The binder covers a patch of amniote small nuclear ribonucleoprotein G made of several strands, their adjoining loops and part of a helix. This surface mixes hydrophobic side chains with charged groups and accessible backbone.

Target sequence: MSKAHPPELKKFMDKKLSLKLNGGRLVQGILRGFDPFMNLVIDECVEMATSGQQNNIGMVVIRGNSIIMLEALERV

Starting antibody Fv: VH: QVQLQESGPGLVKPSQTLSLTCSFSGFSLSDDLMFVGWIRQPSGKGLEWLAYISYDDKKYYNPSLKSRLTISKDTSKNQVSLKITSVTAADTAVYFCARRWILVLDYWGQGTLVTVSS VL: DIQMTQSTSSLSASVGDRVTITCRASQRINVLLAWYQQKPGKAVKLLIYYAPILQSGVPSRFSGSGSGTDYTLTISSLQQEDFATYFCQQSSTKSLTFGQGTKLEIK

Predicted structure:
């Protein structure tokens, strides 16, 4: 169960993604890596504030348990 | 299982080029989307990252050494090589290769000592 | 480049002790921090990645914590095989930089 996603994530390597997170947070960035628990390393990460403001937060780890939805913004 | 093994010349004279080869097994750069990199450690000192190369042939170098470093791979032989030009005594160190997974170095070789001596 | 500082170069402890090793980054690294164990004559071993995540096969007495610029590695009950040198490493940039190392010695 916990490792069901790694093969699916390989096709998204180095692709721009949109992630919907807990609490209604939305981030976009480039997938640089992932582990078996769906923890993702996202580069050039931009967080979309509810005000409409976009905040560049650089390279970050997104915890797998905070991800509601993941969508590619490029062809995979 | 995953294994990496360094090979190098042991002794190199100053001003020459140091050539190192990392042979690995238990994974494929291309099939597993991995990176392989080089780290060195002078006697009694800390670890210094030198370079890594990606499955898609992107190359990254330590900026302080970039002008002297060349990294390359041979995917069919499961090998990654590093050259360091114009060596001096300051390049004497144990040289490690390691697999980079998710921005961390999860498997390392045992290391090979290279001594630069006139 | 981001500098990683391990303020303690050497630490003496006894079997059974709780040991904490610290690492400070010169700027925020967004939990992109790993810990490694090095013993003479052996391959370097990854212990902890992304600040608190334990690598597979590493004993549960090892734990990591921290955020921003300040990170720690803790060994909850020190064992004989834990005497080694410990390095932190950041990967929040394209460069990989290591702390200077903390040698953990038997008291």
């Amino acid at each position: 169960m916990s490792k069901a996603h790694p093969p699916e994530l390989k096709k998204f390597m180095d692709k721009k993604l949109s992630l919907k997170l807990n609490g209604g947070r939305l981030v976009q960035g480039i997938l640089r890596g992932f582990d078996p628990f769906m923890n993702l390393v996202i580069d050039e990460c931009v967080e979309m504030a509810t005000s409409g403001q976009q905040n560049n937060i650089g390279m970050v780890v997104i915890r797998g348990n905070s991800i509601i939805m993941l969508e590619a913004l490029e062809r995979v | 299982q995953v294994q990496l093994q360094e090979s190098g010349p042991g002794l190199v004279k100053p001003s020459q080029t140091l050539s190192l080869t990392c042979s690995f097994s238990g994974f494929s750069l291309s099939d597993d989307l991995m990176f392989v990199g080089w780290i060195r450690q002078p006697s009694g000192k800390g670890l210094e990252w030198l370079a890594y190369i990606s499955y898609d042939d992107k190359k990254y170098y330590n900026p302080s050494l970039k002008s002297r470093l060349t990294i390359s791979k041979d995917t069919s032989k499961n090998q990654v090589s590093l050259k360091i030009t114009s060596v001096t005594a300051a390049d004497t160190a144990v040289y490690f290769c390691a697999r980079r997974w998710i921005l961390v170095l999860d498997y390392w070789g045992q290391g090979t000592l290279v001594t630069v001596s006139s | 480049d981001i500098q990683m500082t391990q303020s303690t170069s050497s630490l003496s402890a006894s079997v059974g002790d709780r040991v904490t090793i610290t690492c400070r980054a010169s700027q925020r690294i967004n939990v992109l921090l790993a810990w490694y164990q090095q013993k003479p004559g052996k391959a370097v071993k990854l212990l902890i990645y992304y600040a608190p995540i334990l690598q597979s096969g590493v004993p549960s007495r090892f734990s990591g914590s921290g955020s921003g610029t300040d990170y720690t590695l803790t060994i909850s009950s020190l064992q004989q095989e834990d005497f080694a040198t410990y390095f932190c490493q950041q990967s929040s940039t394209k460069s990989l930089t290591f702390g200077q190392g903390t040698k953990l010695e038997i008291k």

Numbering is sequential along each chain. Initially, the heavy chain lies against target Lys10, Met13, Asp14 and Gly33 to Pro36, while the light chain covers target Asp35, Asn39, Val41, Met59 to Val61, and Arg63. All structures and outcomes here are computed predictions, not laboratory measurements. Each round modifies the best design so far, called the baseline.

## Round 1

Heavy-chain p.Asp31Gly is predicted to be harmful. In the baseline, Asp31 hydrogen-bonds through its backbone to target Lys10. Glycine keeps those atoms but may loosen the loop, although the variant's placement is too uncertain to check this.

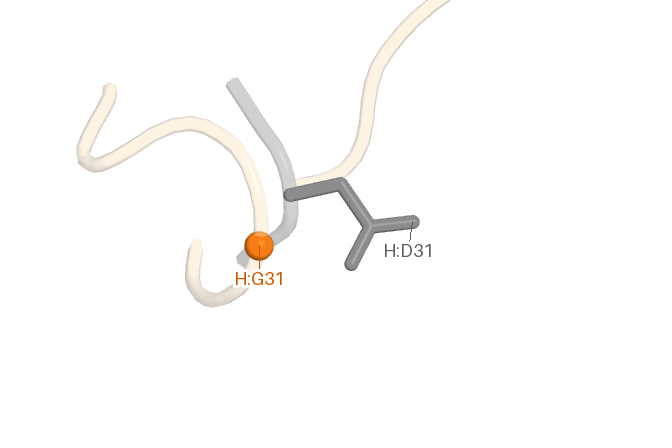
Heavy-chain p.Asp31Gly, with the old side chain gray and the new orange; target residues, blue in close-ups, are too distant to appear here. Each close-up shows one of several predicted models, with close polar atoms joined by dashes; a bond that most other predictions lack is treated as absent in the text.

## Round 2

Computed binding goes down sharply with heavy-chain p.Asp32Phe + light-chain p.Tyr49Arg. Asp32 only grazes target Lys10, whereas Tyr49 rests against target Asp35 and hydrogen-bonds to it. Losing that pairing may matter, but no reliable complex emerges and the two effects cannot be separated.

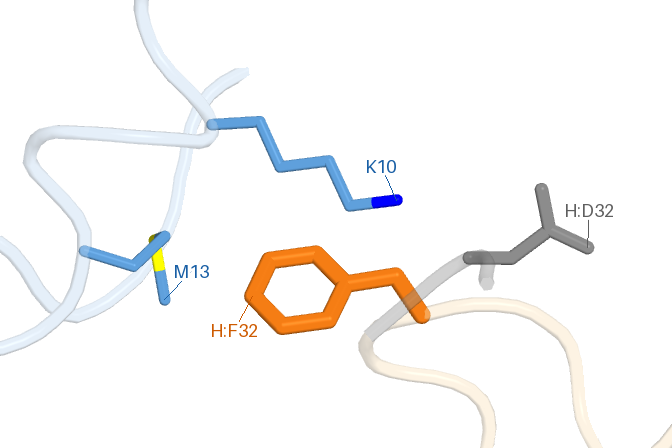
Heavy-chain p.Asp32Phe beside target Lys10 and Met13.

## Round 3

Light-chain p.Ser92Trp ranks far lower. The serine makes slight contact with target Met59, and the variant has no dependable binding position. A bulky, rigid ring may be hard to fit at this edge.

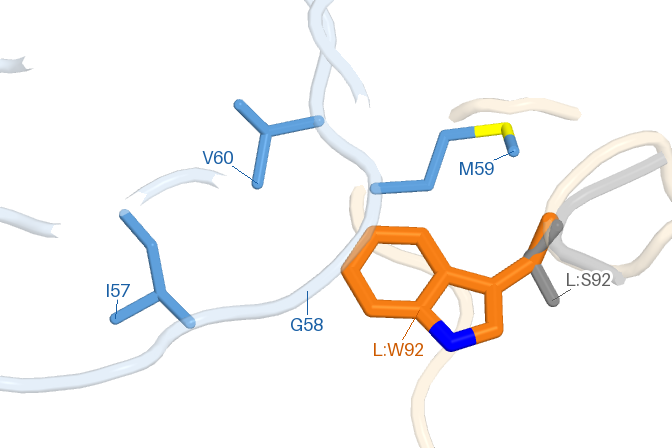
Light-chain p.Ser92Trp, overlaid on the earlier pose, with target Ile57 to Val60.

## Round 4

With light-chain p.Asn30Tyr, predicted binding is much weaker. Asn30 hydrogen-bonds to the backbone of target Met59 and lies against Val60. The variant cannot be placed reliably, perhaps because a large side chain has little room so near the target backbone.

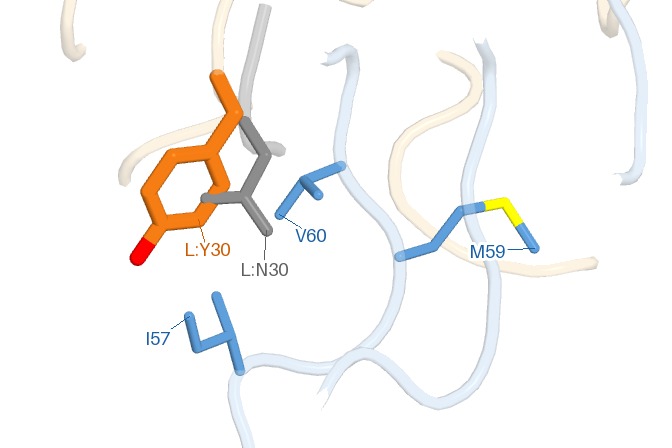
Light-chain p.Asn30Tyr near target Ile57, Met59 and Val60.

## Round 5

The heavy-chain p.Trp101Phe variant is expected to be a weaker binder. Trp101 covers target Asp35 and Pro36. Phenylalanine is smaller and has no polar group, but without a trustworthy complex it is unclear whether either difference matters.

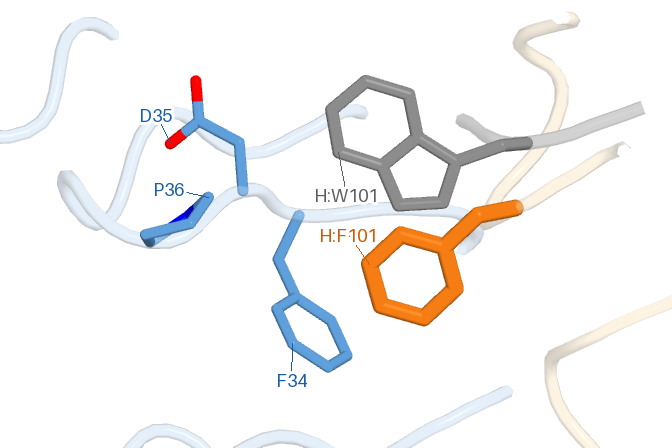
Heavy-chain p.Trp101Phe with target Phe34, Asp35 and Pro36.

## Round 6

Heavy-chain p.Trp101Lys + light-chain p.Val31Tyr + p.Ile53Tyr + p.Ser91Trp ranks lower. Beforehand, Trp101 contacts target Asp35 and Pro36, Val31 meets target Val61, and the other two residues only brush the surface. The new contacts are uncertain, and no single substitution can be blamed.

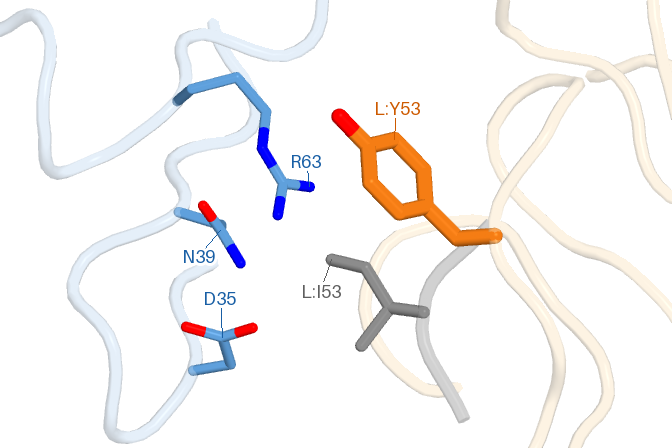
Light-chain p.Ile53Tyr near target Asp35, Asn39 and Arg63.

## Round 7

Heavy-chain p.Leu103Phe + light-chain p.Leu32Met is predicted to be very harmful. Both leucines sit against target Val41, and Leu32 also reaches target Met59 and Val61. The replacements remain hydrophobic yet give no credible complex, suggesting that shape matters at one or both positions.

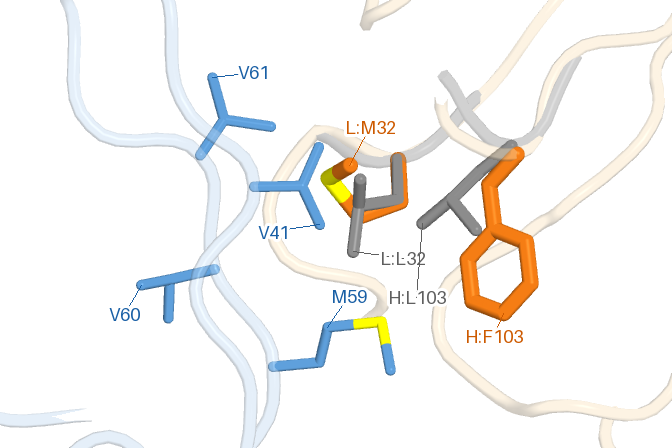
Light-chain p.Leu32Met + heavy-chain p.Leu103Phe, overlaid on the earlier pose, with target Val41 and Met59 to Val61.

## Round 8

Heavy-chain p.Asp56Tyr is predicted to be harmless but no better, so it is not kept. It removes a negative charge near target Asp14 and sets a ring against target Arg32. Those gains may be offset as light-chain Asn30 and Leu32 lose their packing with target Val60 and Val41, respectively.

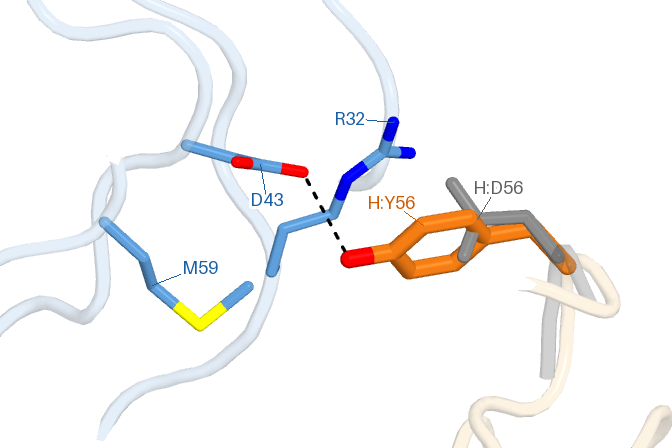
Heavy-chain p.Asp56Tyr with target Arg32, Asp43 and Met59, the old binder overlaid on the new pose.

## Round 9

Predicted binding is far weaker with heavy-chain p.Trp101Phe + p.Ile102Arg + light-chain p.Leu32Trp + p.Tyr50Phe. The original heavy-chain pair covers target Gly33 to Pro36, and both light-chain residues contact target Val41 and Val61. Altering both areas may spoil the fit, but the variant's geometry is unresolved.

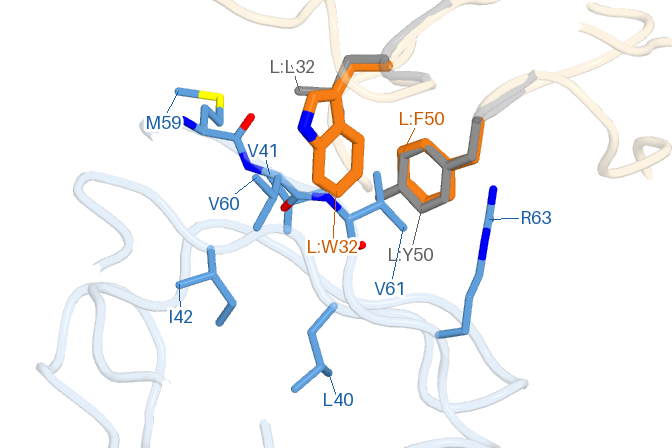
Light-chain p.Leu32Trp + p.Tyr50Phe, overlaid on the earlier pose, near target Val41, Met59, Val61 and Arg63.

## Round 10

Computed binding goes up with heavy-chain p.Ile102Asn + light-chain p.Ser92Arg, and both enter the baseline. Asn102 preserves the packing against target Gly33 and Phe34 and adds a hydrogen bond to the Phe34 backbone, which an isoleucine side chain cannot make. Arg92, like the serine, only skims the region around target Met59. Heavy-chain Trp101 also trades target Asp35 and Pro36 for Phe34. The new hydrogen bond is a plausible cause, though neither substitution is tested alone.

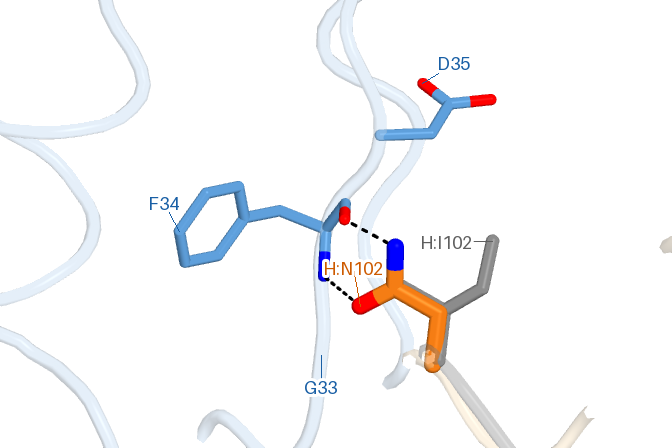
Heavy-chain p.Ile102Asn beside target Gly33, Phe34 and Asp35.

## Round 11

Heavy-chain p.Leu33Gly + light-chain p.Leu32Phe + p.Tyr49Gly + p.Ser91Arg ranks much lower. The glycines remove side chains that engage target Lys10, Met13 and Asp35, while the other substitutions alter residues beside target Met59. Lost packing may contribute, although no convincing arrangement is predicted.

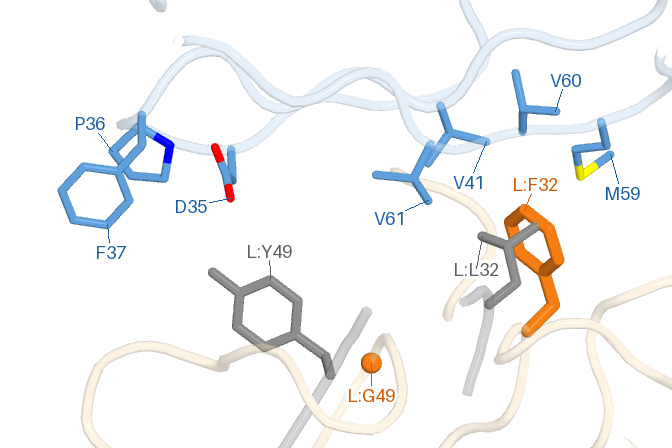
Light-chain p.Leu32Phe + p.Tyr49Gly near target Asp35, Val41, Met59 and Val61.

## Round 12

Heavy-chain p.Asn102Tyr + light-chain p.Ser91Asp is expected to give a weaker binder. Tyr102 lies along target Phe34 to Pro36 without the backbone hydrogen bond, and Asp91 loses serine's faint contact with target Met59. The binder shifts, gaining light-chain packing but losing heavy-chain contacts with target Lys10, Met13 and Asp14, apparently a poor exchange.

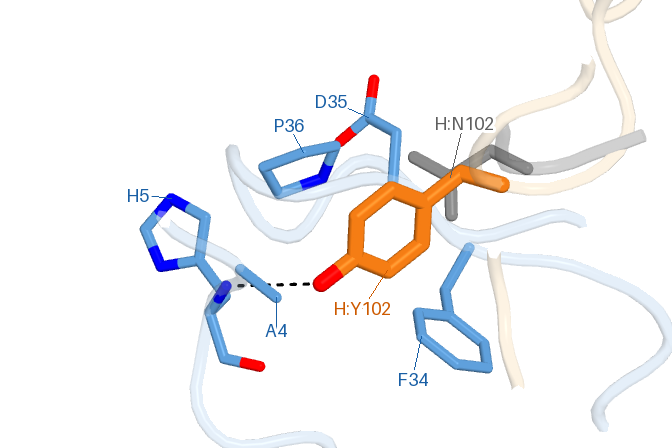
Heavy-chain p.Asn102Tyr with target Ala4, His5 and Phe34 to Pro36, the old binder overlaid on the new pose.

## Round 13

Computed binding goes down with heavy-chain p.Asp32Glu. In this baseline, Asp32 forms a salt bridge with target Lys10 that the longer glutamate does not keep. Heavy-chain Asp31 takes over the bridge but loses its backbone hydrogen bond, while heavy-chain Tyr55 and Trp101 lose contacts with target Asp14 and Phe34. These losses probably outweigh the gains.

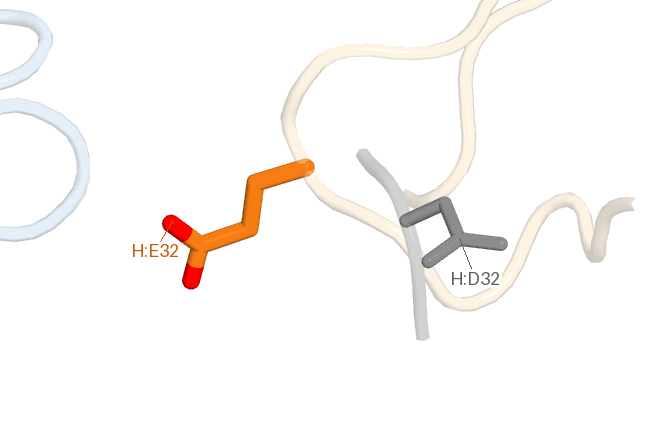
Heavy-chain p.Asp32Glu, the old binder overlaid on the new pose, with no target residue near enough to draw.

## Round 14

Heavy-chain p.Leu33Gly + p.Asn102Ile + light-chain p.Ala51Leu + p.Arg92Ser is predicted to be harmful. Reversing round 10 removes the hydrogen bond to target Phe34, Gly33 scarcely reaches target Met13, and polar contacts with target Lys10 disappear. A new backbone hydrogen bond from Leu51 to target Arg63 seems insufficient to compensate.

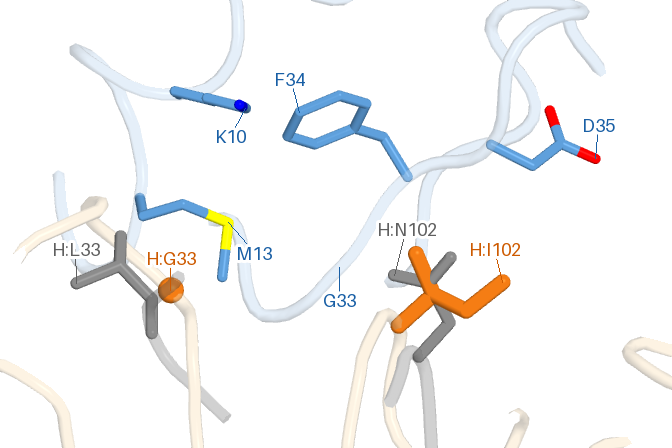
Heavy-chain p.Asn102Ile + p.Leu33Gly with target Lys10, Met13 and Gly33 to Asp35.

## Round 15

With light-chain p.Asn30Gly, predicted binding is much stronger, and the variant becomes the baseline. Glycine gives up the hydrogen bond to target Met59 and the packing against Val60, and the binder shifts. Heavy-chain Asp31 replaces Asp32 in the salt bridge to target Lys10, while heavy-chain Leu33 and Trp101 gain packing with target Phe34 and Asp35, respectively. Hydrogen bonds to target Lys10 and Asp14 are lost. Together with the tyrosine result in round 4, this suggests that removing bulk here lets the wider interface settle better.

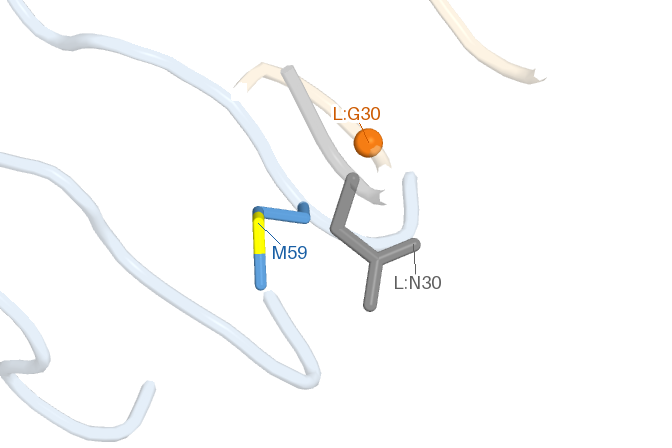
Light-chain p.Asn30Gly near target Met59, the old binder overlaid on the new pose.

## Round 16

Heavy-chain p.Asn102Ser + light-chain p.Ile53Asp + p.Ser56Lys + p.Arg92Phe ranks far lower. In the current baseline, Asn102 hydrogen-bonds to target Phe34, Ile53 nestles against target Asn39, Val61 and Arg63, and Arg92 forms a salt bridge with target Asp43; Ser56 is peripheral. Several useful contacts are thus at risk, but the variant's placement is too doubtful to show which matter.

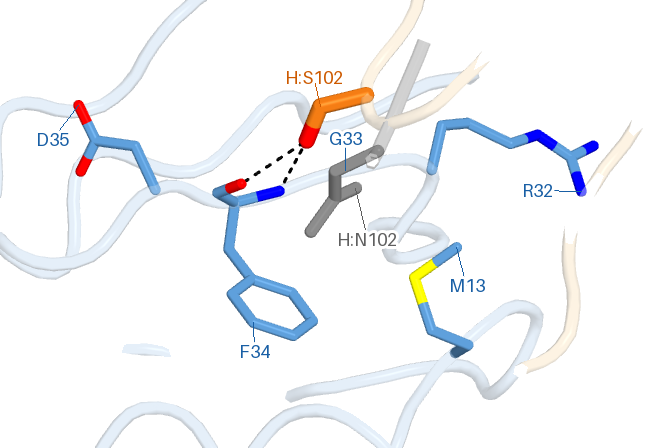
Heavy-chain p.Asn102Ser near target Met13 and Arg32 to Asp35.

## Round 17

Heavy-chain p.Ser30Asp + p.Phe35Arg + p.Trp101Tyr + p.Val104Ile is predicted to be helpful, and all four are carried forward. Trp101 covers target Phe34 to Pro36, whereas Tyr101 only grazes target Lys10. The other positions have no consistent target contact before or after, so the contacts do not explain the gain.

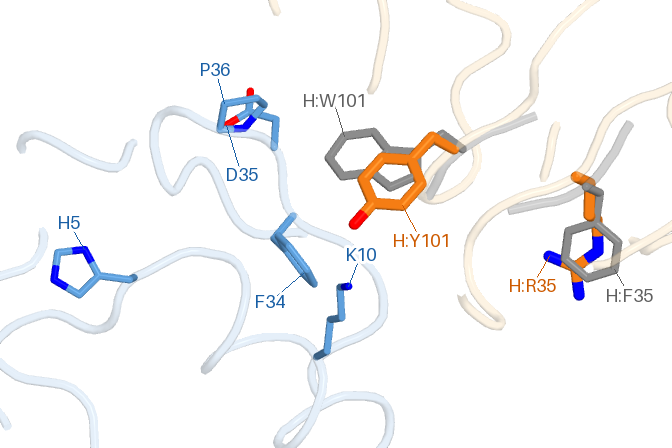
Heavy-chain p.Trp101Tyr + p.Phe35Arg with target His5, Lys10 and Phe34 to Pro36.

## Round 18

Heavy-chain p.Asp32Glu leaves computed binding about unchanged and is not kept. Asp32 now has no stable target contact, and glutamate merely brushes target Lys10. Unlike in round 13, this position has no salt bridge to lose, which may explain the tolerance.

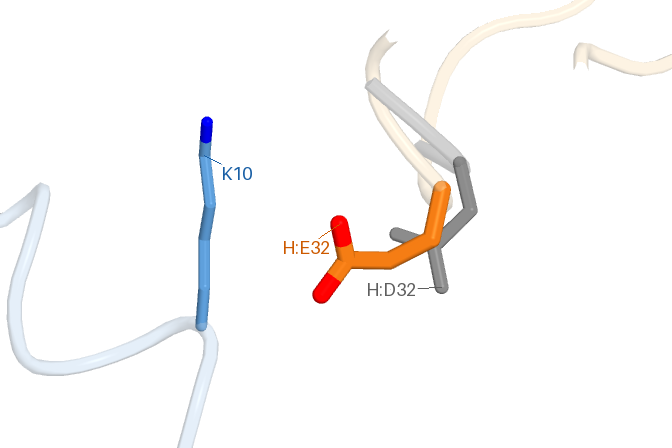
Heavy-chain p.Asp32Glu near target Lys10.

## The resulting design

The best design comes from round 17 and is expected to be a much stronger binder than the start. It carries heavy-chain p.Ser30Asp + p.Phe35Arg + p.Trp101Tyr + p.Ile102Asn + p.Val104Ile and light-chain p.Asn30Gly + p.Ser92Arg.

Final sequence: VH: QVQLQESGPGLVKPSQTLSLTCSFSGFSLDDDLMRVGWIRQPSGKGLEWLAYISYDDKKYYNPSLKSRLTISKDTSKNQVSLKITSVTAADTAVYFCARRYNLILDYWGQGTLVTVSS VL: DIQMTQSTSSLSASVGDRVTITCRASQRIGVLLAWYQQKPGKAVKLLIYYAPILQSGVPSRFSGSGSGTDYTLTISSLQQEDFATYFCQQSRTKSLTFGQGTKLEIK

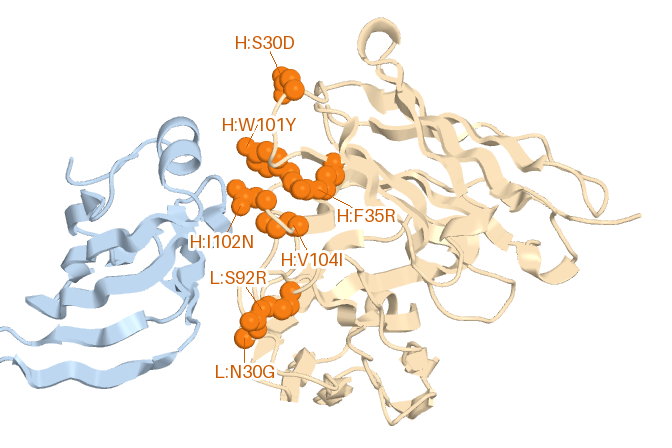
The whole final complex, with the target pale blue, the binder pale orange and side chains that differ from the start as orange spheres.

On the heavy chain, the predictions favor aspartate at 31 to pair with target Lys10, leucine at 33 against target Lys10, Met13 and Phe34, and asparagine at 102 to hydrogen-bond to the target Phe34 backbone.

On the light chain, they favor aliphatic Val31, Leu32 and Ile53 over the hydrophobic patch around target Val41, Met59 and Val61. Light-chain Tyr49 and Tyr50 combine packing with hydrogen bonds to target Asp35 and the Phe34 backbone, respectively. Glycine at light-chain 30 gives the only predicted gain traceable to a single substitution, while most other preferences rest on modelled contacts and combined changes.

The predictions argue against large aromatic rings at light-chain 30 and 92 and against glycine at heavy-chain 31. More tentatively, they disfavor reshaping light-chain Leu32 and heavy-chain Leu103, or stripping the side chains from heavy-chain Leu33 and light-chain Tyr49.